The binder covered a patch of the FHA domain-containing protein from Bacteroidales made up of several β-strands and their neighbouring loops. This surface offered exposed backbone, aromatic and aliphatic side chains, and a scattering of charged and polar groups.

The target sequence was: MPDEIVAPVAATEEEWYDEDEIPCCTLRPISLPSEREMTEKVYDEGAEVYLSRQNTVSHDTTIDDEEQACLFFSDGHWFIEDRSSDNSTYVHAGAGIKLEPGDIIRMGDRLFEFNIKSRKQ

The starting binder, a 65-residue miniprotein, was: SIFLEKLRNPDKRETVVTKKGITIITEISTIELEDGETLTIIITTIIFPDGEVWANMRRQITKNN

Backbone model:
């Protein structure tokens, strides 16, 4: 029977999640003064979002082209895990890895503003 | 949850302060998973002299045995 603890999300102990119940998250790349303004990207991939150059800032070679980071939803909160080979994913401000709307994330040399987007608008 | 518990109370914590006054805190925790695997969580916090704080987390899964 299907009552095992295996969940469709990254969370392992506290509750089962349906992917439709997980809010989307967004990243807005912070443009340098010499750059065109870059727009917010919405990630609607469920409990785990794997980030690379291609799905963040495709021309920024400081971001890993295969695996830079993983955004994951666990225990009712978003977190970010660095997966880069050079340990280049950081969160600005406070206790670190638990993300709140408006937090600043650094991946490579690029800054991003993190936000959460409700599925029910 | 055991994940949040480990974030609040890591298994190991080491702190280094550099000559320039930068504080580096490394916290390491392990969690036994159901599949005979171990999840290792490594959190690095960097505190600059002006009070700016940056944090990094890595997760590693290793197989027992």
């Amino acid at each position: 029977m299907p009552d095992e603890i295996v969940a469709p999300v990254a969370a392992t102990e506290e509750e089962w999640y349906d992917e439709d119940e997980i809010p989307c998250c967004t990243l807005r790349p912070i443009s340098l003064p010499s750059e065109r303004e870059m727009t917010e990207k919405v990630y609607d991939e469920g409990a785990e979002v794997y980030l690379s150059r291609q799905n963040t800032v495709s021309h920024d070679t400081t971001i890993d082209d295969e695996e830079q980071a993983c955004l994951f939803f666990s225990d009712g909160h978003w977190f970010i895990e660095d997966r880069s080979s050079d340990n280049s994913t950081y969160v600005h401000a406070g206790a670190g890895i638990k993300l709140e709307p408006g937090d600043i994330i650094r991946m490579g040399d690029r800054l991003f503003e993190f936000n959460i987007k409700s599925r029910k608008q | 949850s055991i994940f949040l518990e480990k974030l609040r109370n890591p298994d190991k914590r080491e702190t280094v302060v550099t000559k320039k006054g930068i504080t580096i805190i490394t916290e390491i925790s392990t969690i036994e998973l159901e599949d005979g695997e171990t999840l290792t969580i490594i959190i690095t916090t960097i505190i600059f002299p002006d009070g700016e704080v940056w944090a990094n987390m890595r997760r590693q899964i290793t197989k027992n045995n």

Every structure here was computed, and every change in binding was a prediction rather than a measurement. In the starting model, the binder's fourth strand ran along the target and formed backbone hydrogen bonds with it, while the first helix lay against an aromatic patch. Each variant was compared with the baseline, the best design up to that point. All swaps refer to binder residues.

The first variant was R58Y + R59L. Binder R58 had formed a salt bridge with target D82 and hydrogen bonds to N87 and the S84 backbone, while R59 had paired with target E81 and leaned on F72. The model suggested that these swaps hindered recognition of the target. No reliable bound arrangement emerged, plausibly because two positive charges facing acidic residues had been removed together.

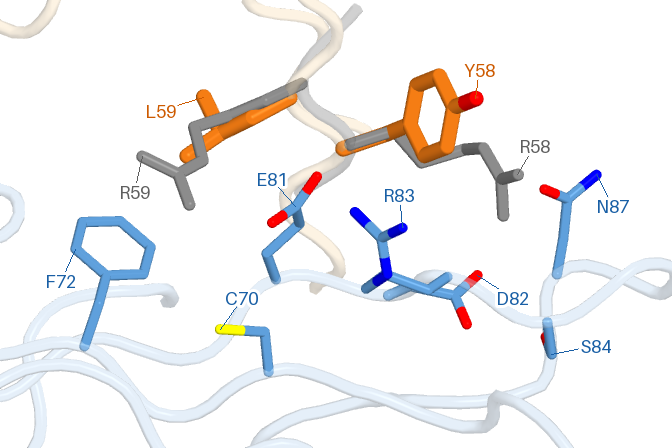
R58Y + R59L laid onto the baseline pose near target F72, E81, D82 and N87, with old side chains gray, new ones orange and target residues blue. Dashes in these pictures mark polar contacts in a single prediction; the discussion ignores those that don't recur across predictions.

In N56L + R59T, the binder gave up the arginine facing target E81 and an asparagine that had touched target Y90 and hydrogen-bonded to D82 and the T89 backbone. What this produced was weaker predicted binding, with the binder's position uncertain. Leucine is close to asparagine in size, but its side chain cannot form hydrogen bonds, and threonine cannot replace a salt bridge.

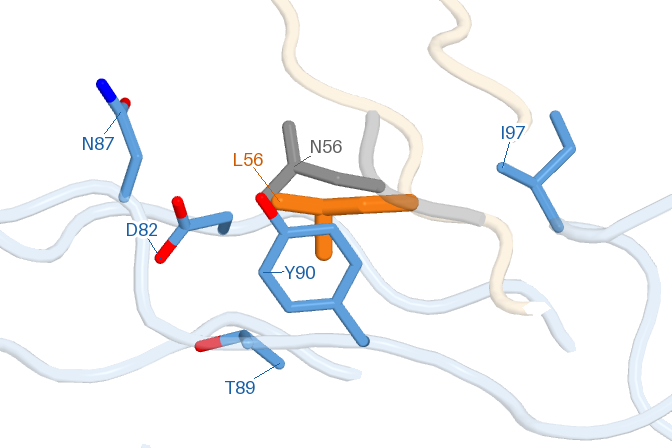
N56L on the baseline pose, among target D82, T89 and Y90.

L7N + R59E altered a helix leucine that had rested on target F79, along with the partner of target E81. With these swaps included, the binder was expected to underperform the baseline. It could not be placed dependably. Glutamate would probably repel target E81, and asparagine is a poor companion for an aromatic ring.

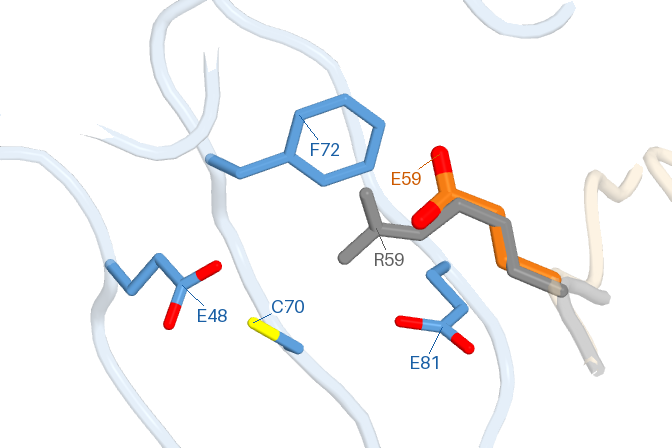
R59E on the baseline pose, beside target E48, F72 and E81.

I2A + E34M changed a residue in the first helix and one in the second strand, neither in regular contact with the target. With the pair applied, binding was predicted to be reduced, and the complex became ill defined. The contacts did not explain this, a reminder that a variant could lose ground without any direct interaction being swapped away.

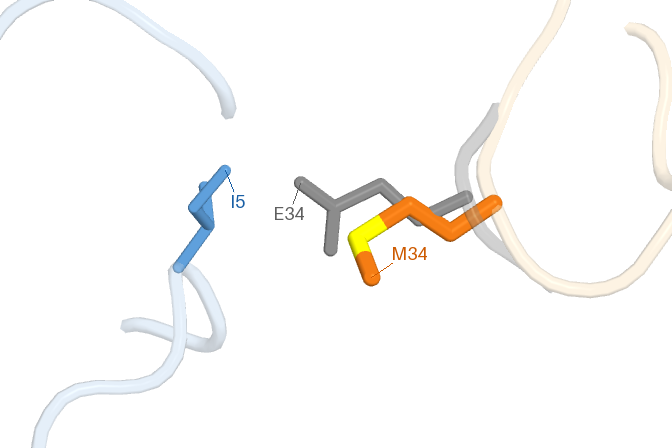
E34M on the baseline pose, with target I5.

E34A + N56Y + R59M combined that same outlying strand position with the residues bonded to target D82, T89 and E81. The model suggested poorer recognition and settled on no trustworthy arrangement. Tyrosine may have been too long to reproduce the asparagine's short hydrogen bonds, while methionine offered some of arginine's reach but none of its charge.

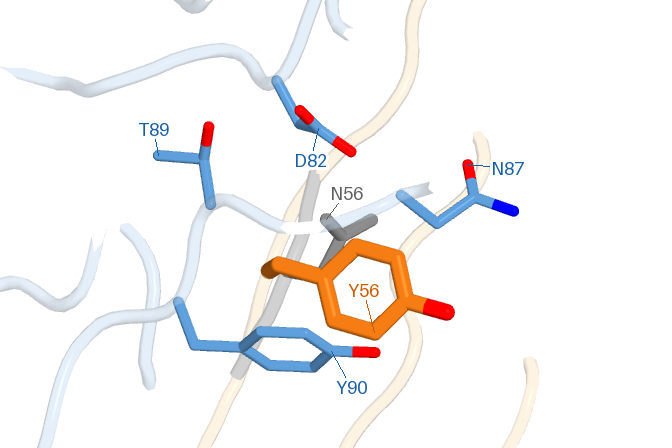
N56Y on the baseline pose, near target D82, N87, T89 and Y90.

N56K + M57H replaced the asparagine at target D82 and its neighbour, a methionine nestled among target F72, F79 and I97. The predicted result was weaker binding, without a clear docking position. Although lysine can pair with aspartate, it may not have matched the amide's geometry, and histidine would have brought polar atoms into a hydrophobic spot.

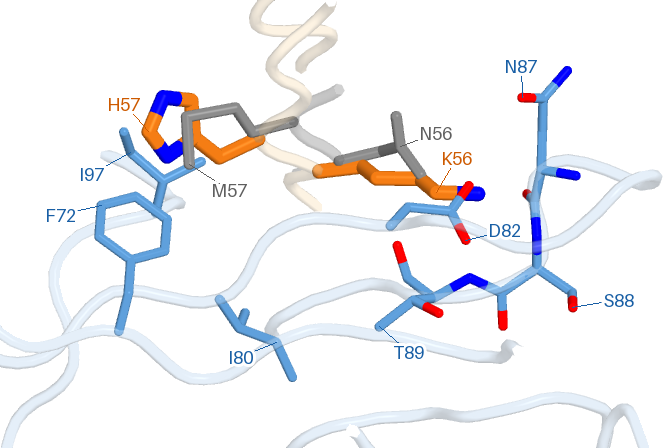
N56K + M57H on the baseline pose, near target F72, D82, T89 and I97.

I2V + F3V shortened two helix residues. I2 had made no lasting contact, whereas F3 had lain against target F72 and F79. A binder carrying both swaps was expected to fall behind the baseline. Its placement was unresolved, perhaps because valine was too small to cover the two target rings.

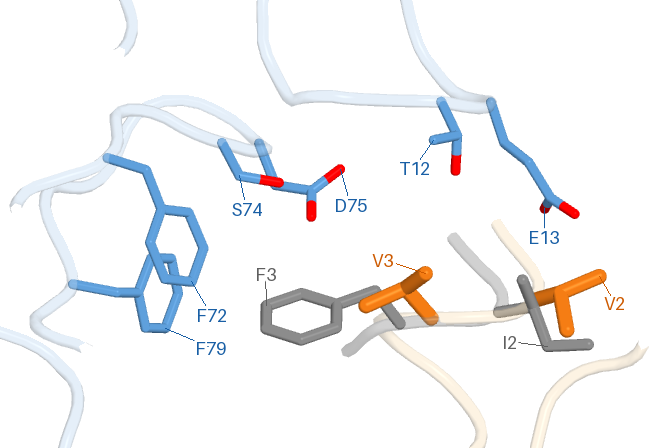
I2V + F3V on the baseline pose, with target F72, S74, D75 and F79.

I43E + M57A changed a third-strand isoleucine that had grazed target I97, and the methionine between target F72, F79 and I97. Modelled binding was reduced, and no convincing complex formed. Alanine would leave much of the methionine's space empty, and glutamate would put a charge near the same nonpolar patch. Either could have been responsible.

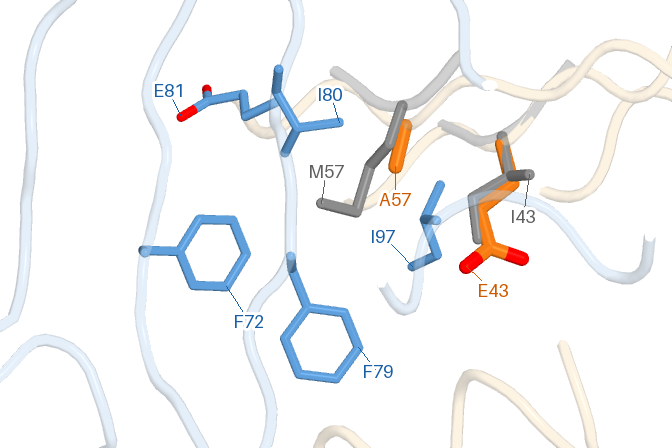
I43E + M57A on the baseline pose, facing target F72, F79 and I97.

N56G + R59F removed the side chain bonded to target D82 and T89 and put a ring in place of the arginine at target E81 and F72. The model suggested that recognition suffered, and it left the binding mode undetermined. Phenylalanine might in principle stack with target F72, but any such gain apparently did not offset the lost polar bonds and glycine's tendency to loosen a strand.

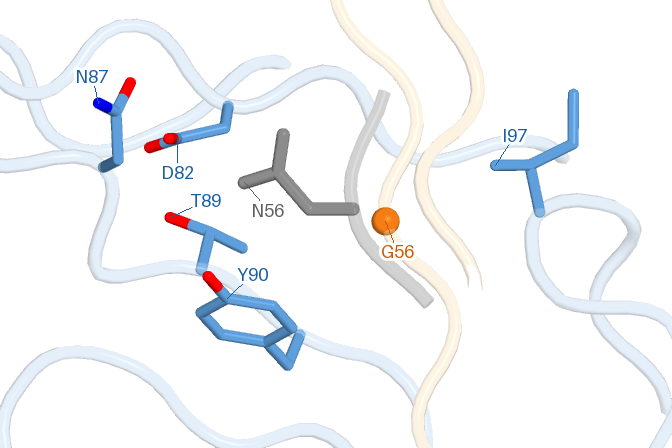
N56G on the baseline pose, opposite target D82, T89 and Y90.

F3A + R58Q touched both parts of the interface: the ring lying on target F72 and F79, and the arginine reaching target D82, S84 and N87. What came of it was weaker computed binding and an unreliable fit. Glutamine can still donate hydrogen bonds but has no charge for a salt bridge, and alanine probably left the aromatic patch largely uncovered.

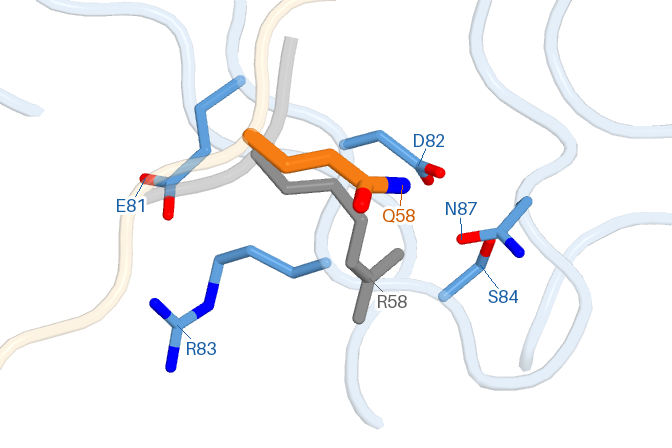
R58Q on the baseline pose, near target D82, S84 and N87.

In E34D + E52H + N56T, E34 had been clear of the target, E52 had rested against target H92, and N56 had bridged target D82 and T89. With these three swaps, the binder was predicted to do worse than the baseline. No firm contacts could be assigned. Threonine is polar, but its hydroxyl may have been unable to serve both of the amide's partners.

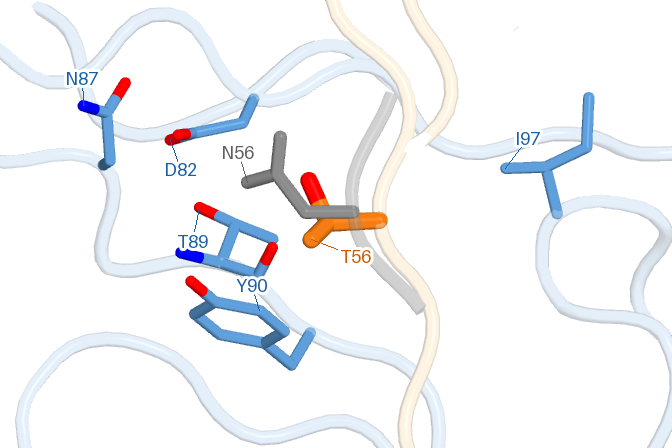
N56T on the baseline pose, beside target D82, T89 and Y90.

L4I + L7V + M57I exchanged three hydrophobic residues for others of the same class. L4 had touched target D75, L7 had touched F79, and M57 had met F72, F79 and I97. Predicted binding fell, and the docking was doubtful. All three replacements branch at the β-carbon, which tends to disfavour a helix at positions 4 and 7 and might have fitted awkwardly at 57.

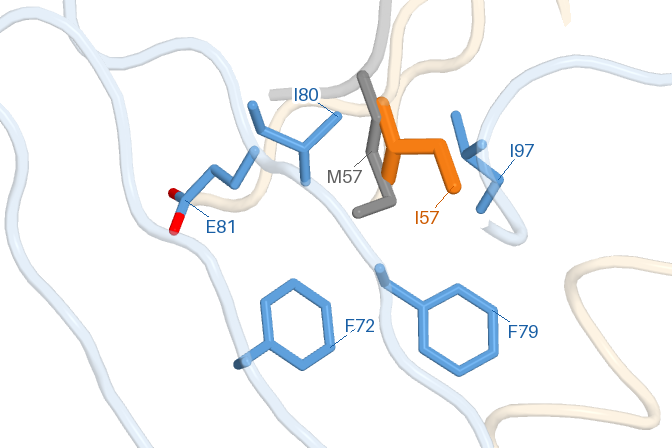
M57I on the baseline pose, among target F72, F79 and I97.

A55T + R58K changed an alanine whose backbone had bonded to target V91, and the arginine at target D82, S84 and N87. The model suggested that the pair enhanced recognition, and this variant became the baseline. T55 kept the backbone bond. K58 preserved the salt bridge to target D82 and the bonds to N87 and the S84 backbone, and added one to the D82 backbone. Retaining the charge on a slimmer tip may have suited this site, though threonine's liking for strands could also have helped.

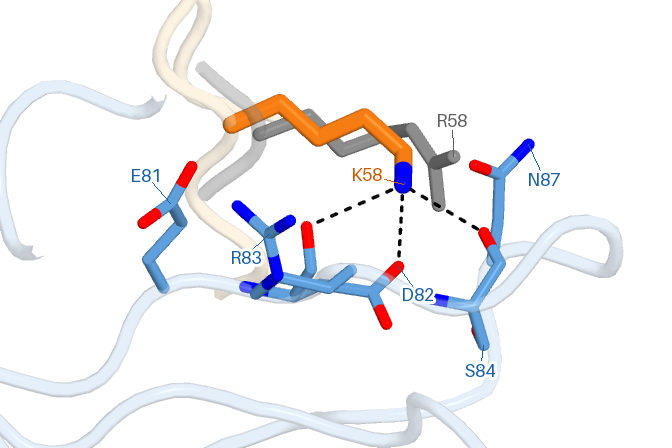
R58K with target D82, S84 and N87.

S1N + M57W + R59W replaced the terminal serine, hydrogen-bonded to target D75, and two strand residues that had touched target F72, with R59 also bridging to E81. The prediction was much weaker binding, with no credible arrangement of the two chains. Adjacent bulky indoles on one face of the strand probably crowded the interface, and the charge facing target E81 was gone.

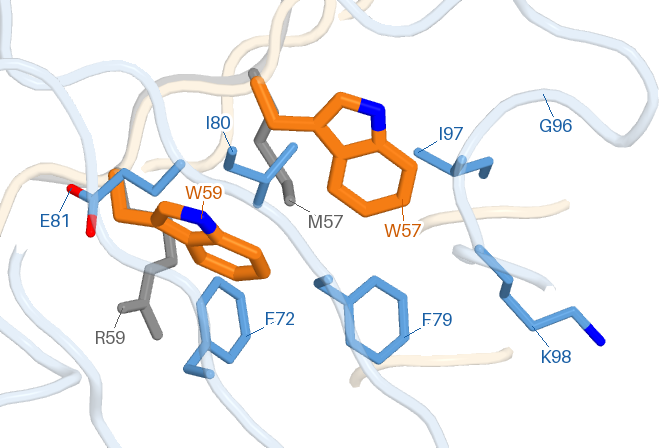
M57W + R59W on the baseline pose, near target F72, F79, E81 and I97.

F3Y + T55A added a hydroxyl to the ring lying on target F72 and F79, and restored alanine where the backbone met target V91. So altered, the binder was expected to trail the baseline, and its position was no longer secure. Because the starting design had docked with alanine at 55, a poorly accommodated tyrosine hydroxyl was the likelier cause, although the two swaps were not separated.

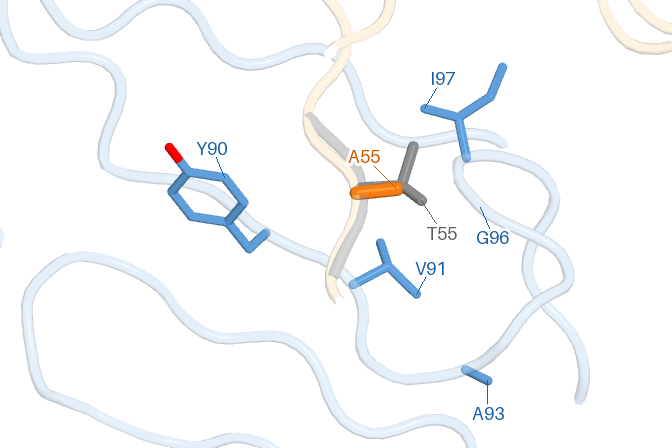
T55A near target Y90, V91 and I97.

F3W + E52I + I61M enlarged the same ring, replaced a glutamate that now only brushed target H92, and changed an isoleucine without a regular target partner. Computed binding was sharply reduced, and no well-defined complex remained. Tryptophan may have been too large for the site at target F72 and F79, but the other two swaps could have contributed.

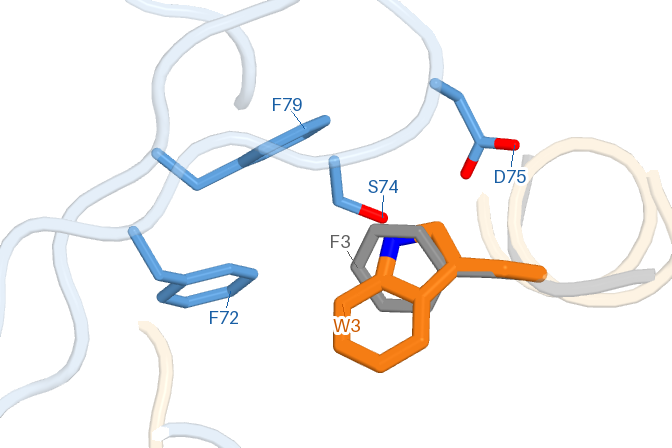
F3W on the baseline pose, beside target F72, S74 and F79.

L4M + I46L changed the helix leucine next to target D75 and a third-strand isoleucine resting on target Y90. The model suggested improved recognition, and both swaps were carried into a new baseline. M4 still touched target D75 and now reached F79, while L46 stayed against Y90. The hydrogen bond from the binder's R59 backbone to target E81 was lost. Methionine's flexible, unbranched chain may have extended the helix's hydrophobic contact, although a better fit by L46 was also possible.

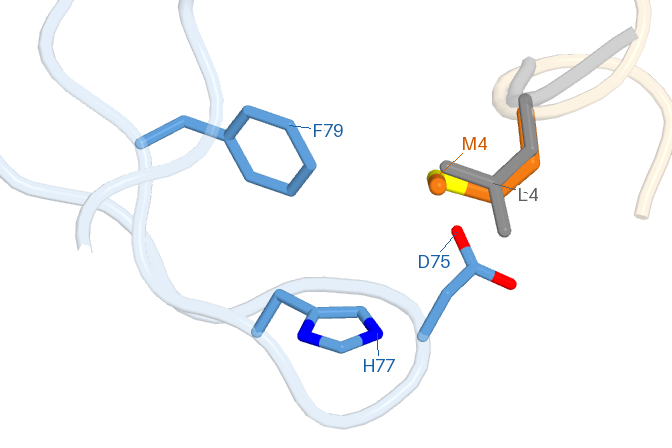
L4M beside target D75, H77 and F79.

T18D + T55A + M57L came next. T18 had held no persistent contact, T55 had bonded to the target V91 backbone and by now touched I97, and M57 had lain between target F72 and I97. What these swaps produced was tighter predicted binding, and all three entered the baseline. D18 remained off the interface, and A55 kept its backbone bond but gave up target I97. L57 retained target F72, I97 and the backbone bond to D82 while gaining contact with E81, and K58 lost its bond to the target S84 backbone. Leucine may have filled the site without isoleucine's β-branch or tryptophan's bulk, but its share of the gain was not isolated.

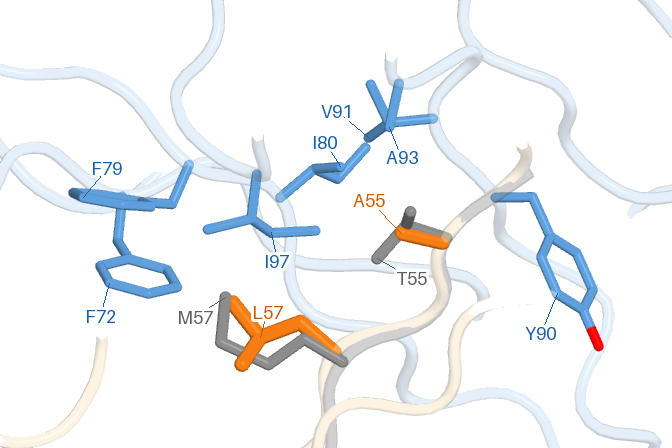
T55A + M57L with target F72, F79, V91 and I97.

E52L + V53Y + N56T altered the glutamate at the fringe of target H92, a valine that had touched target A93 and bonded to its backbone, and the asparagine linking target D82 and T89. With these included, the binder was predicted to fall far short of the baseline. It found no dependable position. Loss of the amide's hydrogen bonds was again a plausible cause, and tyrosine might also have disturbed the pairing at target A93.

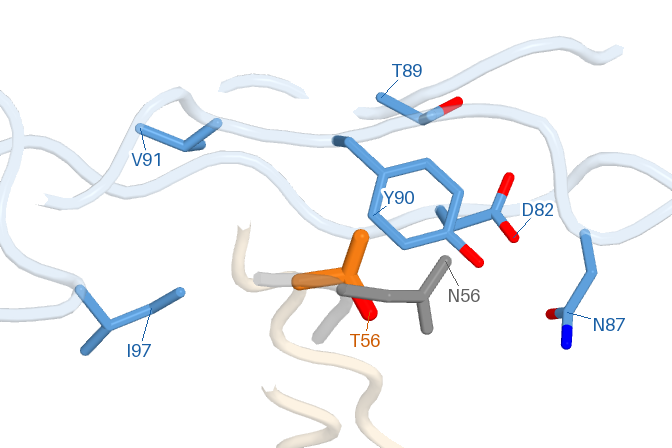
N56T on the baseline pose, near target D82, T89 and Y90.

The best design overall was therefore the variant made by T18D + T55A + M57L. With position 55 back at alanine, it differed from the start by L4M + T18D + I46L + M57L + R58K. It was predicted to bind far better than the starting design, and its interface was modelled with confidence.

Its sequence was: SIFMEKLRNPDKRETVVDKKGITIITEISTIELEDGETLTIIITTLIFPDGEVWANLKRQITKNN

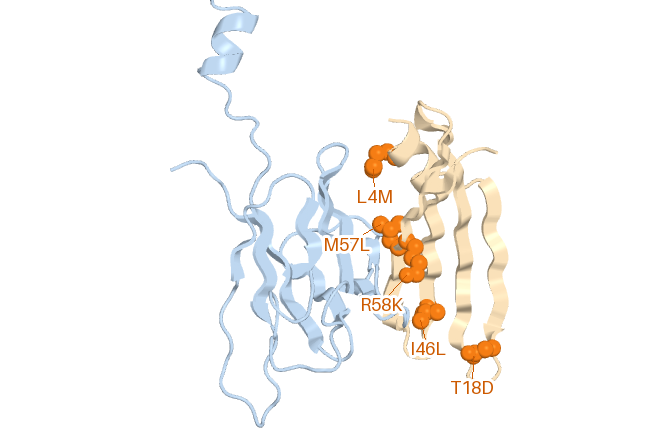
The final complex, with the target pale blue, the binder pale orange and side chains that differ from the start shown as orange spheres.

Taken together, the predictions favoured a binder strand whose backbone at positions 53, 55 and 57 bonded to target A93, V91 and D82. Along it, they favoured asparagine at 56 for target D82 and T89, a medium-sized hydrophobic residue such as leucine at 57 for F72 and I97, and a positive charge, with lysine in the best design, at 58 for D82 and N87. Arginine at 59 formed salt bridges with target E81 and, in the final model, E48. Binder W54, which was never varied, covered target Y90, V91, H92 and R106, with L46 also against Y90. On the helix side, the preferred set was phenylalanine at 3 for target F72 and F79, methionine at 4 near D75 and K98, and leucine at 7 for F79 and I97, with S1 hydrogen-bonded to D75.

The predictions disfavoured variants that replaced F3, L7, N56 or R59, removed the charge at 58, or put a tiny, polar, β-branched or very bulky side chain at 57. Since swaps always came in groups, these preferences remained inferences. The modelled gains came from modest changes in shape that preserved charge and hydrophobic character at the interface.